Nanobody substitutions against a polymerase beta nucleotidyltransferase domain

The starting design was a 114-residue nanobody (VHH) that sat with CDR2, CDR3 and part of its framework against helices and strands of its target, a polymerase beta nucleotidyltransferase domain-containing protein from an unclassified Candidatus Margulisiibacteriota bacterium. All structures and binding effects here were inferred by computation, and none was observed experimentally.

Target sequence: MTRQQYLEIIKNKIKKYNVLSVYIFGSYAKGTDQENSDIDLLMILDDDQQTEQVVNALSIELFPREYPIDILAYTRNQIKSKLKWNTFFQSIKKEGILIYGQDVIRVD

Starting nanobody: QVQLQESGGGLVQAGGSLRLSCAASGSISDLQPSGWYRQAPGKQREFVAISIGGLIFYAGSVKGRFTISRDNAKNTVYLQMNSLEPEDTAVYYCNVRYEGEQYWGQGTQVTVSA

Predicted complex (target, then binder):
């Protein structure tokens, strides 16, 4: 299966978890990706979600992984807090690419 | 240093088609990541179509009607817009990322009349 088909499967699975938005970051977002680069995804969940439970459930549903994909998940409130002081998340605001849902980070 | 120039916008009746072009200056071996965004009056800019790492993503509202493509030999990104609706009225912007930098065009107006 292609990476595009695999990501469509992931997108369909995330619909049941009330995901507000998904961003690509890292090498893919910068255009510096190579053949074996991880696809780095940031999911933003509603504040009533347990992020660790959602990531664990997705990991089980995606096993075995066909492609190297790294998934991070945070609630809207957690992201708001991290954007204030955390340089990693500030870099996502500058370089992240929204691929699903609404732009809750308000990327640059 | 990359400069982007959008073209192909205009006035079209609902149900019509337009093809937007975004020409990049310089020589870029692969126009990825690249994409189209749009902003209607009083709204935030939203993504429309994105080409990234051999992957393509569409906003749900345009999937099946719009097609992003690129021609690396002409250094140009395209957006084919079919079955246009009044809700597609917006300024459309091209974005290209190259060598860790982000470049935007100045936008092209698309107006879809009922």
């Amino acid at each position: 299966m292609t990476r595009q088909q695999y990501l469509e499967i992931i997108k369909n699975k995330i619909k049941k978890y009330n995901v507000l938005s998904v961003y690509i970051f890292g090498s893919y977002a910068k255009g510096t990706d190579q053949e074996n680069s991880d696809i780095d995804l940031l999911m933003i969940l509603d504040d009533d979600q347990q992020t660790e439970q959602v990531v664990n459930a997705l990991s089980i549903e995606l096993f075995p992984r066909e492609y190297p994909i790294d998934i991070l998940a945070y609630t809207r409130n957690q992201i708001k807090s991290k954007l204030k002081w955390n340089t990693f998340f500030q870099s996502i605001k500058k370089e992240g690419i929204l691929i699903y849902g609404q732009d809750v980070i308000r990327v640059d | 240093q990359v400069q982007l120039q959008e073209s192909g916008g205009g006035l079209v009746q609902a149900g019509g088609s337009l093809r937007l072009s975004c020409a990049a200056s310089g020589s870029i071996s692969d126009l990825q990541p690249s994409g189209w965004y749009r902003q209607a009056p009083g709204k935030q800019r939203e993504f429309v179509a994105i080409s990234i790492g051999g992957l393509i993503f569409y906003a749900g509202s345009v999937k099946g009607r719009f097609t992003i493509s690129r021609d690396n030999a002409k250094n140009t990104v395209y957006l084919q817009m079919n079955s246009l609706e009044p809700e597609d009225t917006a300024v459309y912007y091209c974005n290209v990322r190259y060598e860790g930098e982000q470049y935007w065009g100045q936008g092209t107006q698309v107006t879809v009349s009922a």

Numbering runs sequentially along each chain, without an antibody scheme. In CDR2, L55 lay against target R3, Q4 and L7, while I52 and F57 flanked target I24. Binder P33, F47, I50 and R97 gathered around the target strand carrying I97, L98 and I99, and binder K63 formed a salt bridge with target E8.

The first step, G53R with F57L, was predicted to win on binding against the starting design. G53 had offered only a backbone hydrogen bond to target R3, whereas the arginine reached target D33 for a salt bridge. The smaller L57 left target I24, kept I99 and picked up L7 and E8. The pose shifted too, letting framework Y37 and R45 hydrogen-bond to the backbone of target L98 and D103, respectively. Neither substitution could be credited alone, and the pair became the current lead.

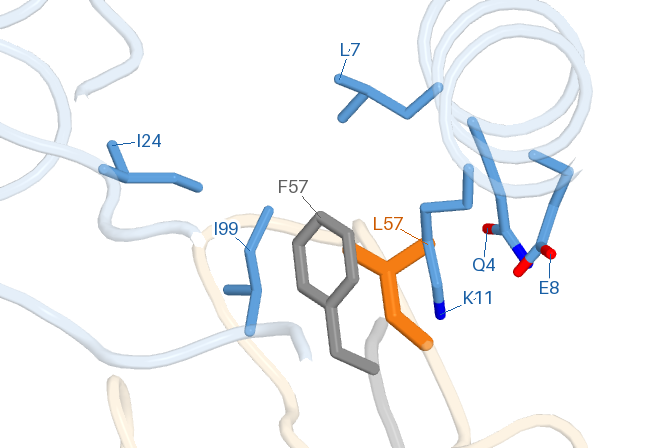
F57L near target L7, E8, I24 and I99, with the old side chain gray, the new one orange and target residues blue. Only one of the repeated predictions is pictured each time, with dashes for its possible hydrogen bonds; some don't hold up in repeat predictions, and the text doesn't count them.

The predicted outcome of I52L with R97N was no real change in binding. Leucine stayed on target Y28 but let go of target I97. Asparagine kept contact with I97 and gave up the arginine's hydrogen bonds to the backbone of target E95 and G96. New contacts, including binder E101 against target K94, may have compensated. The current lead stayed.

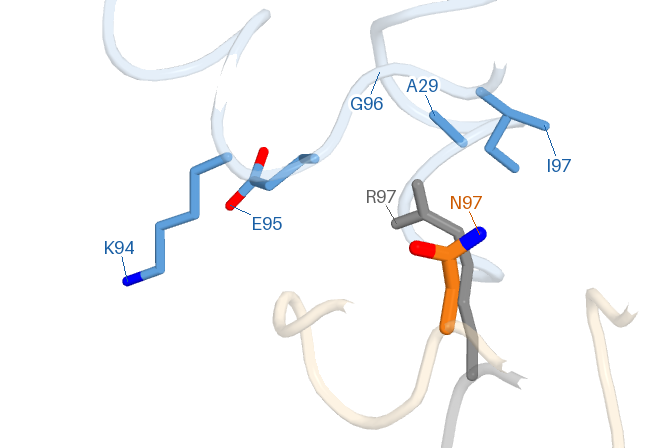
R97N beside target E95, G96 and I97.

Binding under R97N with E99K was computed to be preserved, and neither was kept. N97 again retained only its contact with target I97, while binder position 99 had no steady partner with either charge. This second tie suggested that the hydrogen bonds of R97 were dispensable.

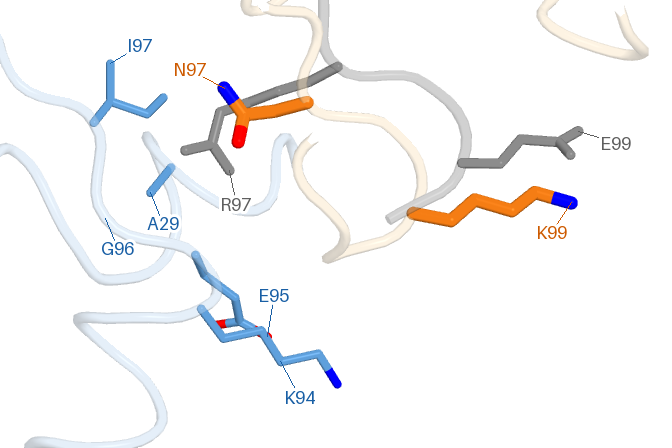
R97N and E99K, with target K94, E95, G96 and I97.

Against the current lead, L55V with Q102N came out ahead on predicted binding, and both were carried forward. Valine held target R3 and Q4 but withdrew from L7 and Y28, and binder R53 now lay against Y28. The shorter side chain may have made room for the arginine. N102 meanwhile moved its hydrogen bond from the backbone of target K94 to that of D108, so either change could have contributed.

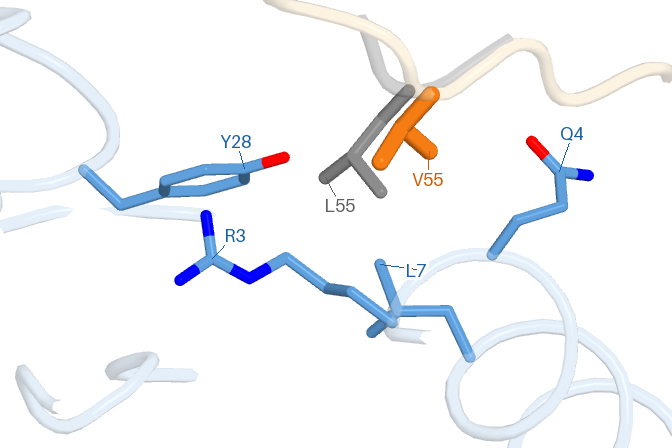
L55V among target R3, Q4, L7 and Y28.

The modelled outcome of R53F with Y58N was a loss of binding, and the pair was dropped. Phenylalanine nestled among target R3, L7, I24, Y28 and I39 but could not bridge to D33. Binder position 58 kept its backbone hydrogen bond to target K11, while the salt bridge from binder K63 to target E8 disappeared. The extra hydrophobic contact apparently did not pay for two lost charge pairs.

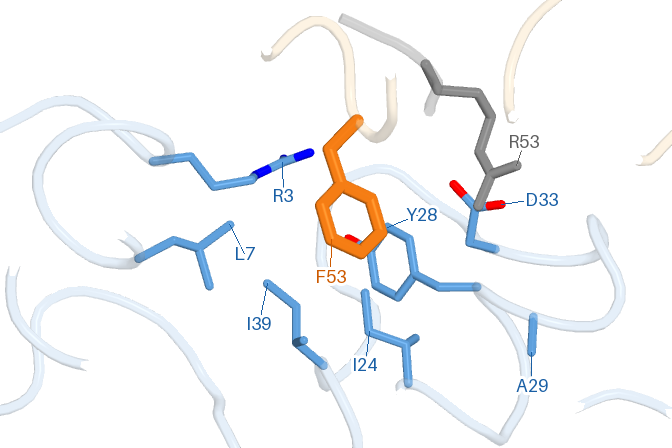
R53F with target R3, L7, I24, Y28, D33 and I39.

Predicted binding held steady under I50L with E101F. I50 had only grazed target I97 and I99, and leucine settled more firmly on I97 to no evident benefit. Neither residue at binder position 101 made a lasting contact in this pose. The current lead was unchanged.

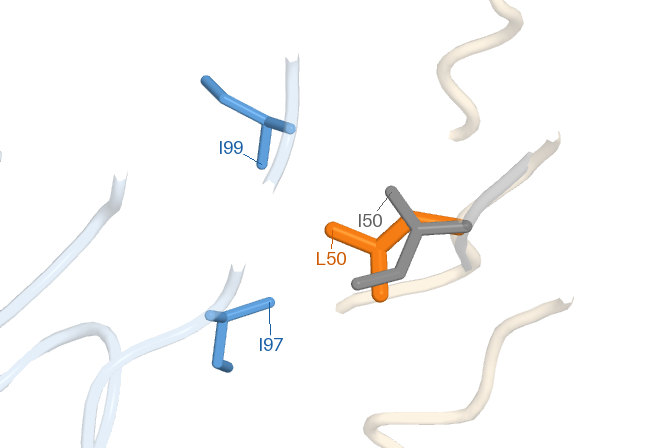
I50L next to target I97 and I99.

Q32N with E99K likely tied with the current lead, according to the prediction, and was not adopted. Neither position engaged the target before or after, which probably explained the tolerance, although binder P33 slipped off target I97.

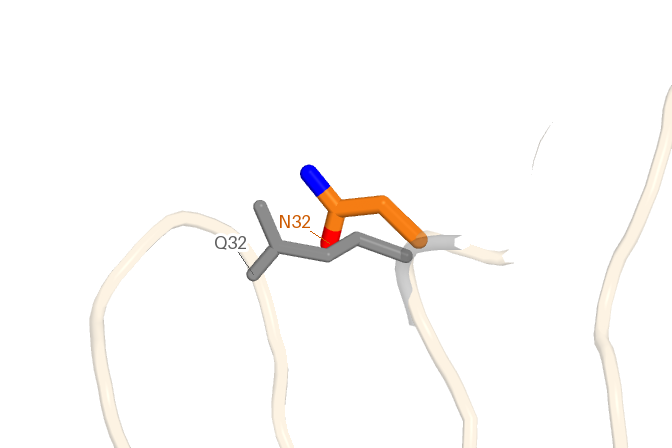
Q32N, with no target residue close enough to draw.

The computed outcome of I50M with R53G was a large loss of binding. Methionine rested on target I97, much as leucine had done harmlessly. Glycine, lacking a side chain, gave up the salt bridge to target D33 and nearly all contact with Y28, making it the likelier cause. The current lead stood.

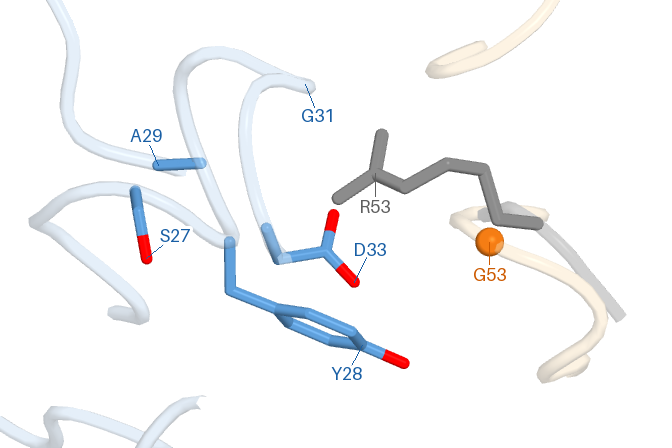
R53G near target Y28, G31 and D33.

Binding under G54E with R97N was predicted to improve, and this variant became the current lead. G54 had merely brushed target Q4, but glutamate formed a salt bridge with target R3. N97 kept target I97 and lost the hydrogen bond to G96, which binder N102 took up in place of its bond to D108. Binder V55 also reached target L7. Since R97N had twice appeared in ties, the new charge pair was the more plausible source of the gain.

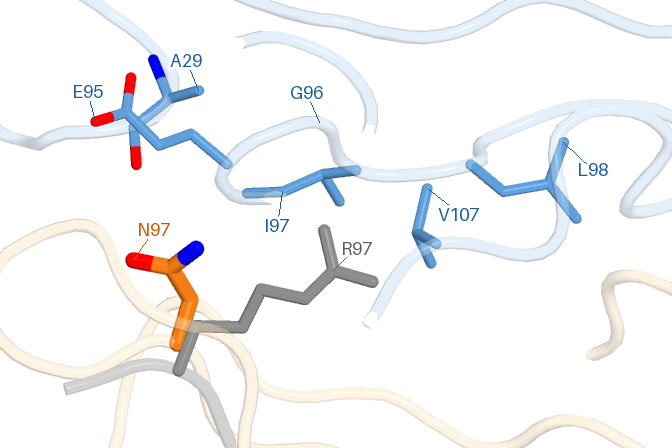
R97N with target E95, G96, I97 and L98.

Against the current lead, R53G with L57F lost heavily on predicted binding and was discarded. R53 had held target Y28 and D33, and L57 had touched target L7, E8, K11 and I99. With both starting residues restored, the nanobody could not be placed reliably, so there were no new contacts to interpret.

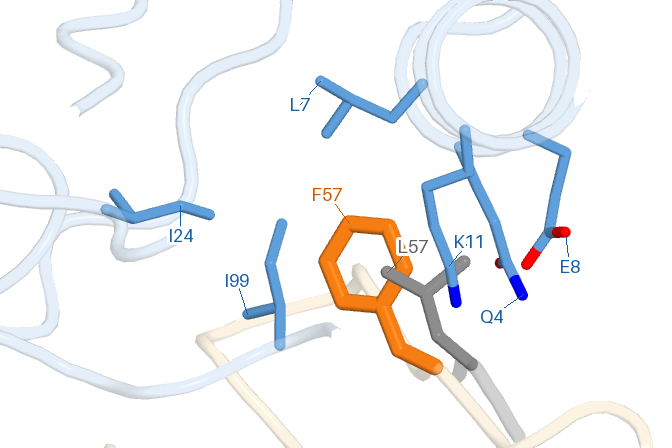
L57F with target L7, E8, K11, I24 and I99.

The predicted outcome of L57Q with Y58W was a steep fall in binding, and neither was kept. Glutamine hydrogen-bonded to target K11 and the backbone of Q4, but abandoned the leucine's snug fit against L7, E8 and I99. Tryptophan only skimmed the target, and the backbone bond from position 58 to target K11 was gone. Polar bonds seemed a poor exchange for nonpolar contact here, though the bulky tryptophan may have shared the blame.

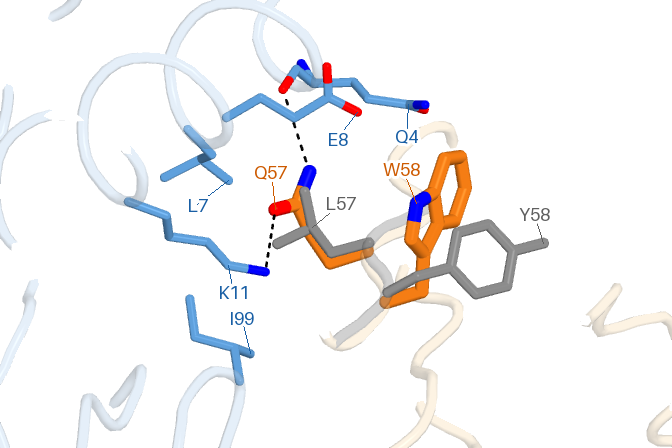
L57Q and Y58W near target Q4, L7, E8, K11 and I99.

Modelled binding was impaired under I52L with R53K, leaving the current lead in place. L52 still touched target Y28. Lysine kept the salt bridge to target D33 but lay against G31 instead of Y28. Given that I52L had earlier been part of a tie, charge alone was probably insufficient at position 53, where arginine's flat guanidinium group may suit the tyrosine ring better.

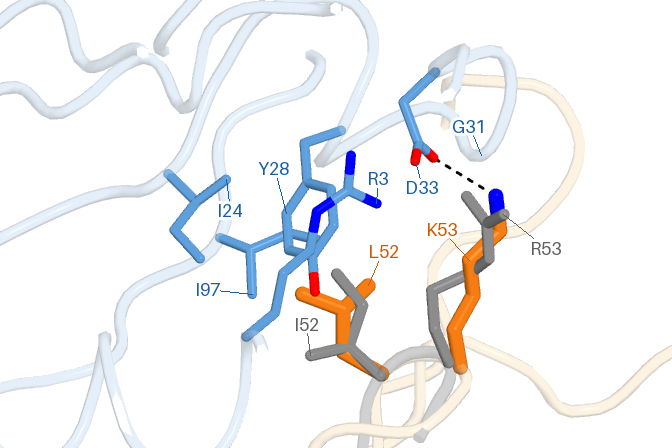
R53K and I52L with target Y28, G31 and D33.

R53W with I56L was predicted to lose to the current lead by a wide margin and was set aside. No dependable pose emerged. I56 had bonded to target Q4 through its backbone, which leucine could in principle also do, so suspicion fell mainly on tryptophan, which cannot form a salt bridge with target D33.

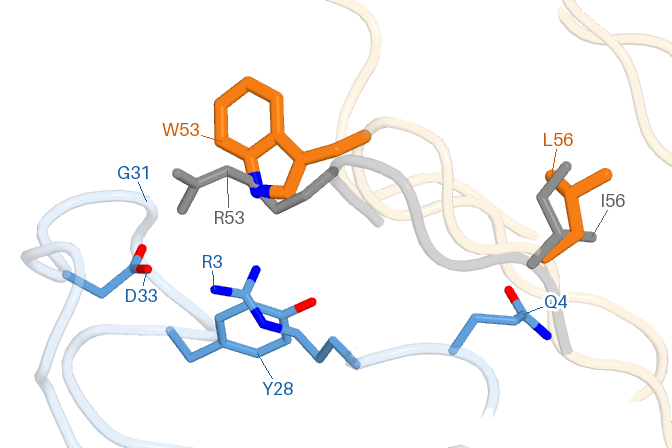
R53W and I56L laid onto the earlier design's pose, with target R3, Q4, Y28 and D33.

The computed outcome of I52V with E101R was weaker binding, and the current lead remained. Valine kept target Y28 and added I24. In the current lead, binder E101 had come to form a salt bridge with target K94, and arginine scarcely reached that lysine. Replacing an attractive pair with like charges was a plausible cause, though it was not isolated.

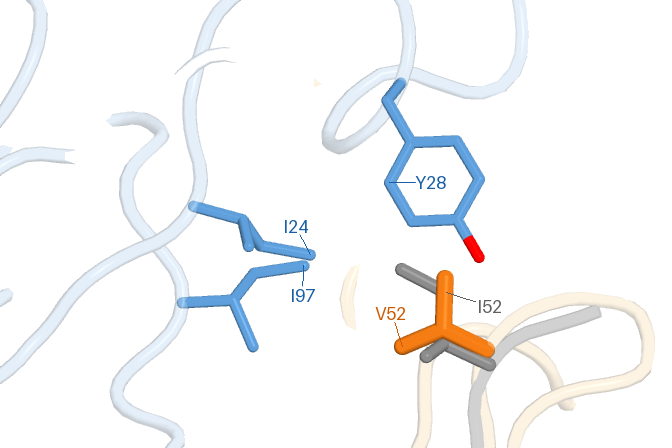
I52V beside target I24, Y28 and I97.

Binding under I50Y with I56A was expected to decline, and both were dropped. Tyrosine still rested on target I97, and alanine kept the backbone bond to target Q4, so the direct contacts explained little. The cost may have been indirect, since binder L57 came away from target E8 and K11.

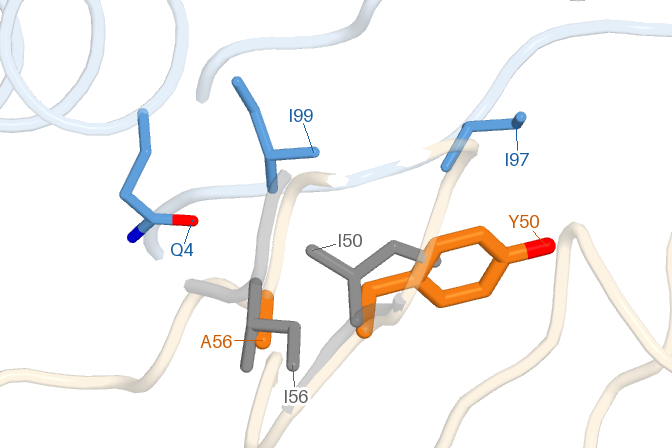
I56A and I50Y with target Q4, I97 and I99.

Compared with the current lead, R53E with Y58W fell far behind on predicted binding and was rejected. The variant had no trustworthy pose. Glutamate would have put a negative charge where arginine had paired with target D33, a likely repulsion. Y58 had bonded to target K11, and its replacement by tryptophan had already figured in one large loss.

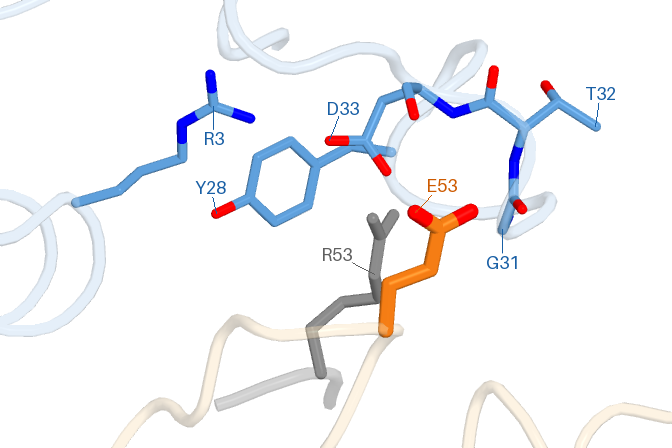
R53E with target R3, Y28 and D33.

The modelled outcome of I50T with N102T was reduced binding, so the current lead stayed. The small, polar T50 only grazed target I97 and I99, where isoleucine now sat properly on I97. T102 bonded to the backbone of target K94 but not G96, and framework W104 lost its hydrogen bond to target D108. Bonds gained by binder I52 and N97 apparently fell short of compensating.

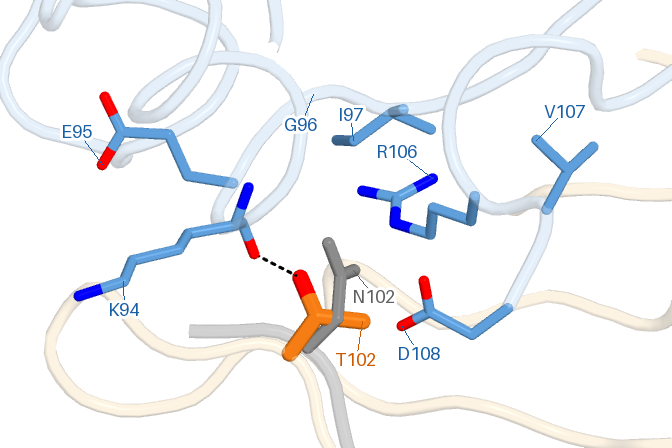
N102T near target K94, G96 and D108.

Predicted binding worsened under D30N with V55L, and neither was adopted. Binder position 30 had no steady contact either way. Leucine kept target R3, Q4 and L7 and returned to Y28, while binder R53 lost that ring. Contacts from binder L57 to target K11 and binder W104 to target D108 also lapsed. This mirrored the earlier L55V step and supported the idea that leucine crowds the arginine.

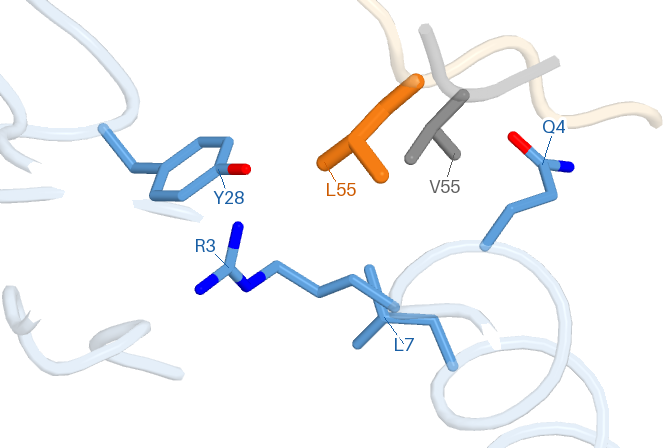
V55L among target R3, Q4, L7 and Y28.

The best design overall carried G53R, G54E, L55V, F57L, R97N and Q102N. It had a confidently modelled interface and was predicted to bind far better than the start.

Final nanobody: QVQLQESGGGLVQAGGSLRLSCAASGSISDLQPSGWYRQAPGKQREFVAISIREVILYAGSVKGRFTISRDNAKNTVYLQMNSLEPEDTAVYYCNVNYEGENYWGQGTQVTVSA

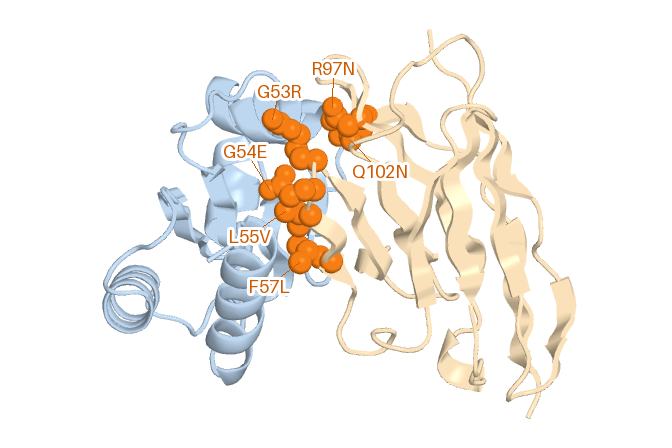
The final complex, with the target pale blue, the binder pale orange and side chains differing from the start as orange spheres.

The predictions favored a binder anchored by CDR2, with arginine at 53 to meet both target D33 and Y28, glutamate at 54 for target R3, a compact valine at 55, and leucine at 57 against target L7 and I99. They also favored an aliphatic residue at 50 on target I97, glutamate at 101 facing target K94, and asparagine at 102 for the neighboring target backbone. Framework Y37, R45, F47, K63 and W104 completed the interface, while binder positions 32, 97 and 99 appeared tolerant of the changes tried. Because substitutions came in pairs, these preferences remain inferences. The changes to avoid, by the same predictions, were any of the tested replacements for R53, glutamine at 57, tryptophan at 58, leucine at 55, tyrosine or threonine at 50, and a positive charge opposite target K94.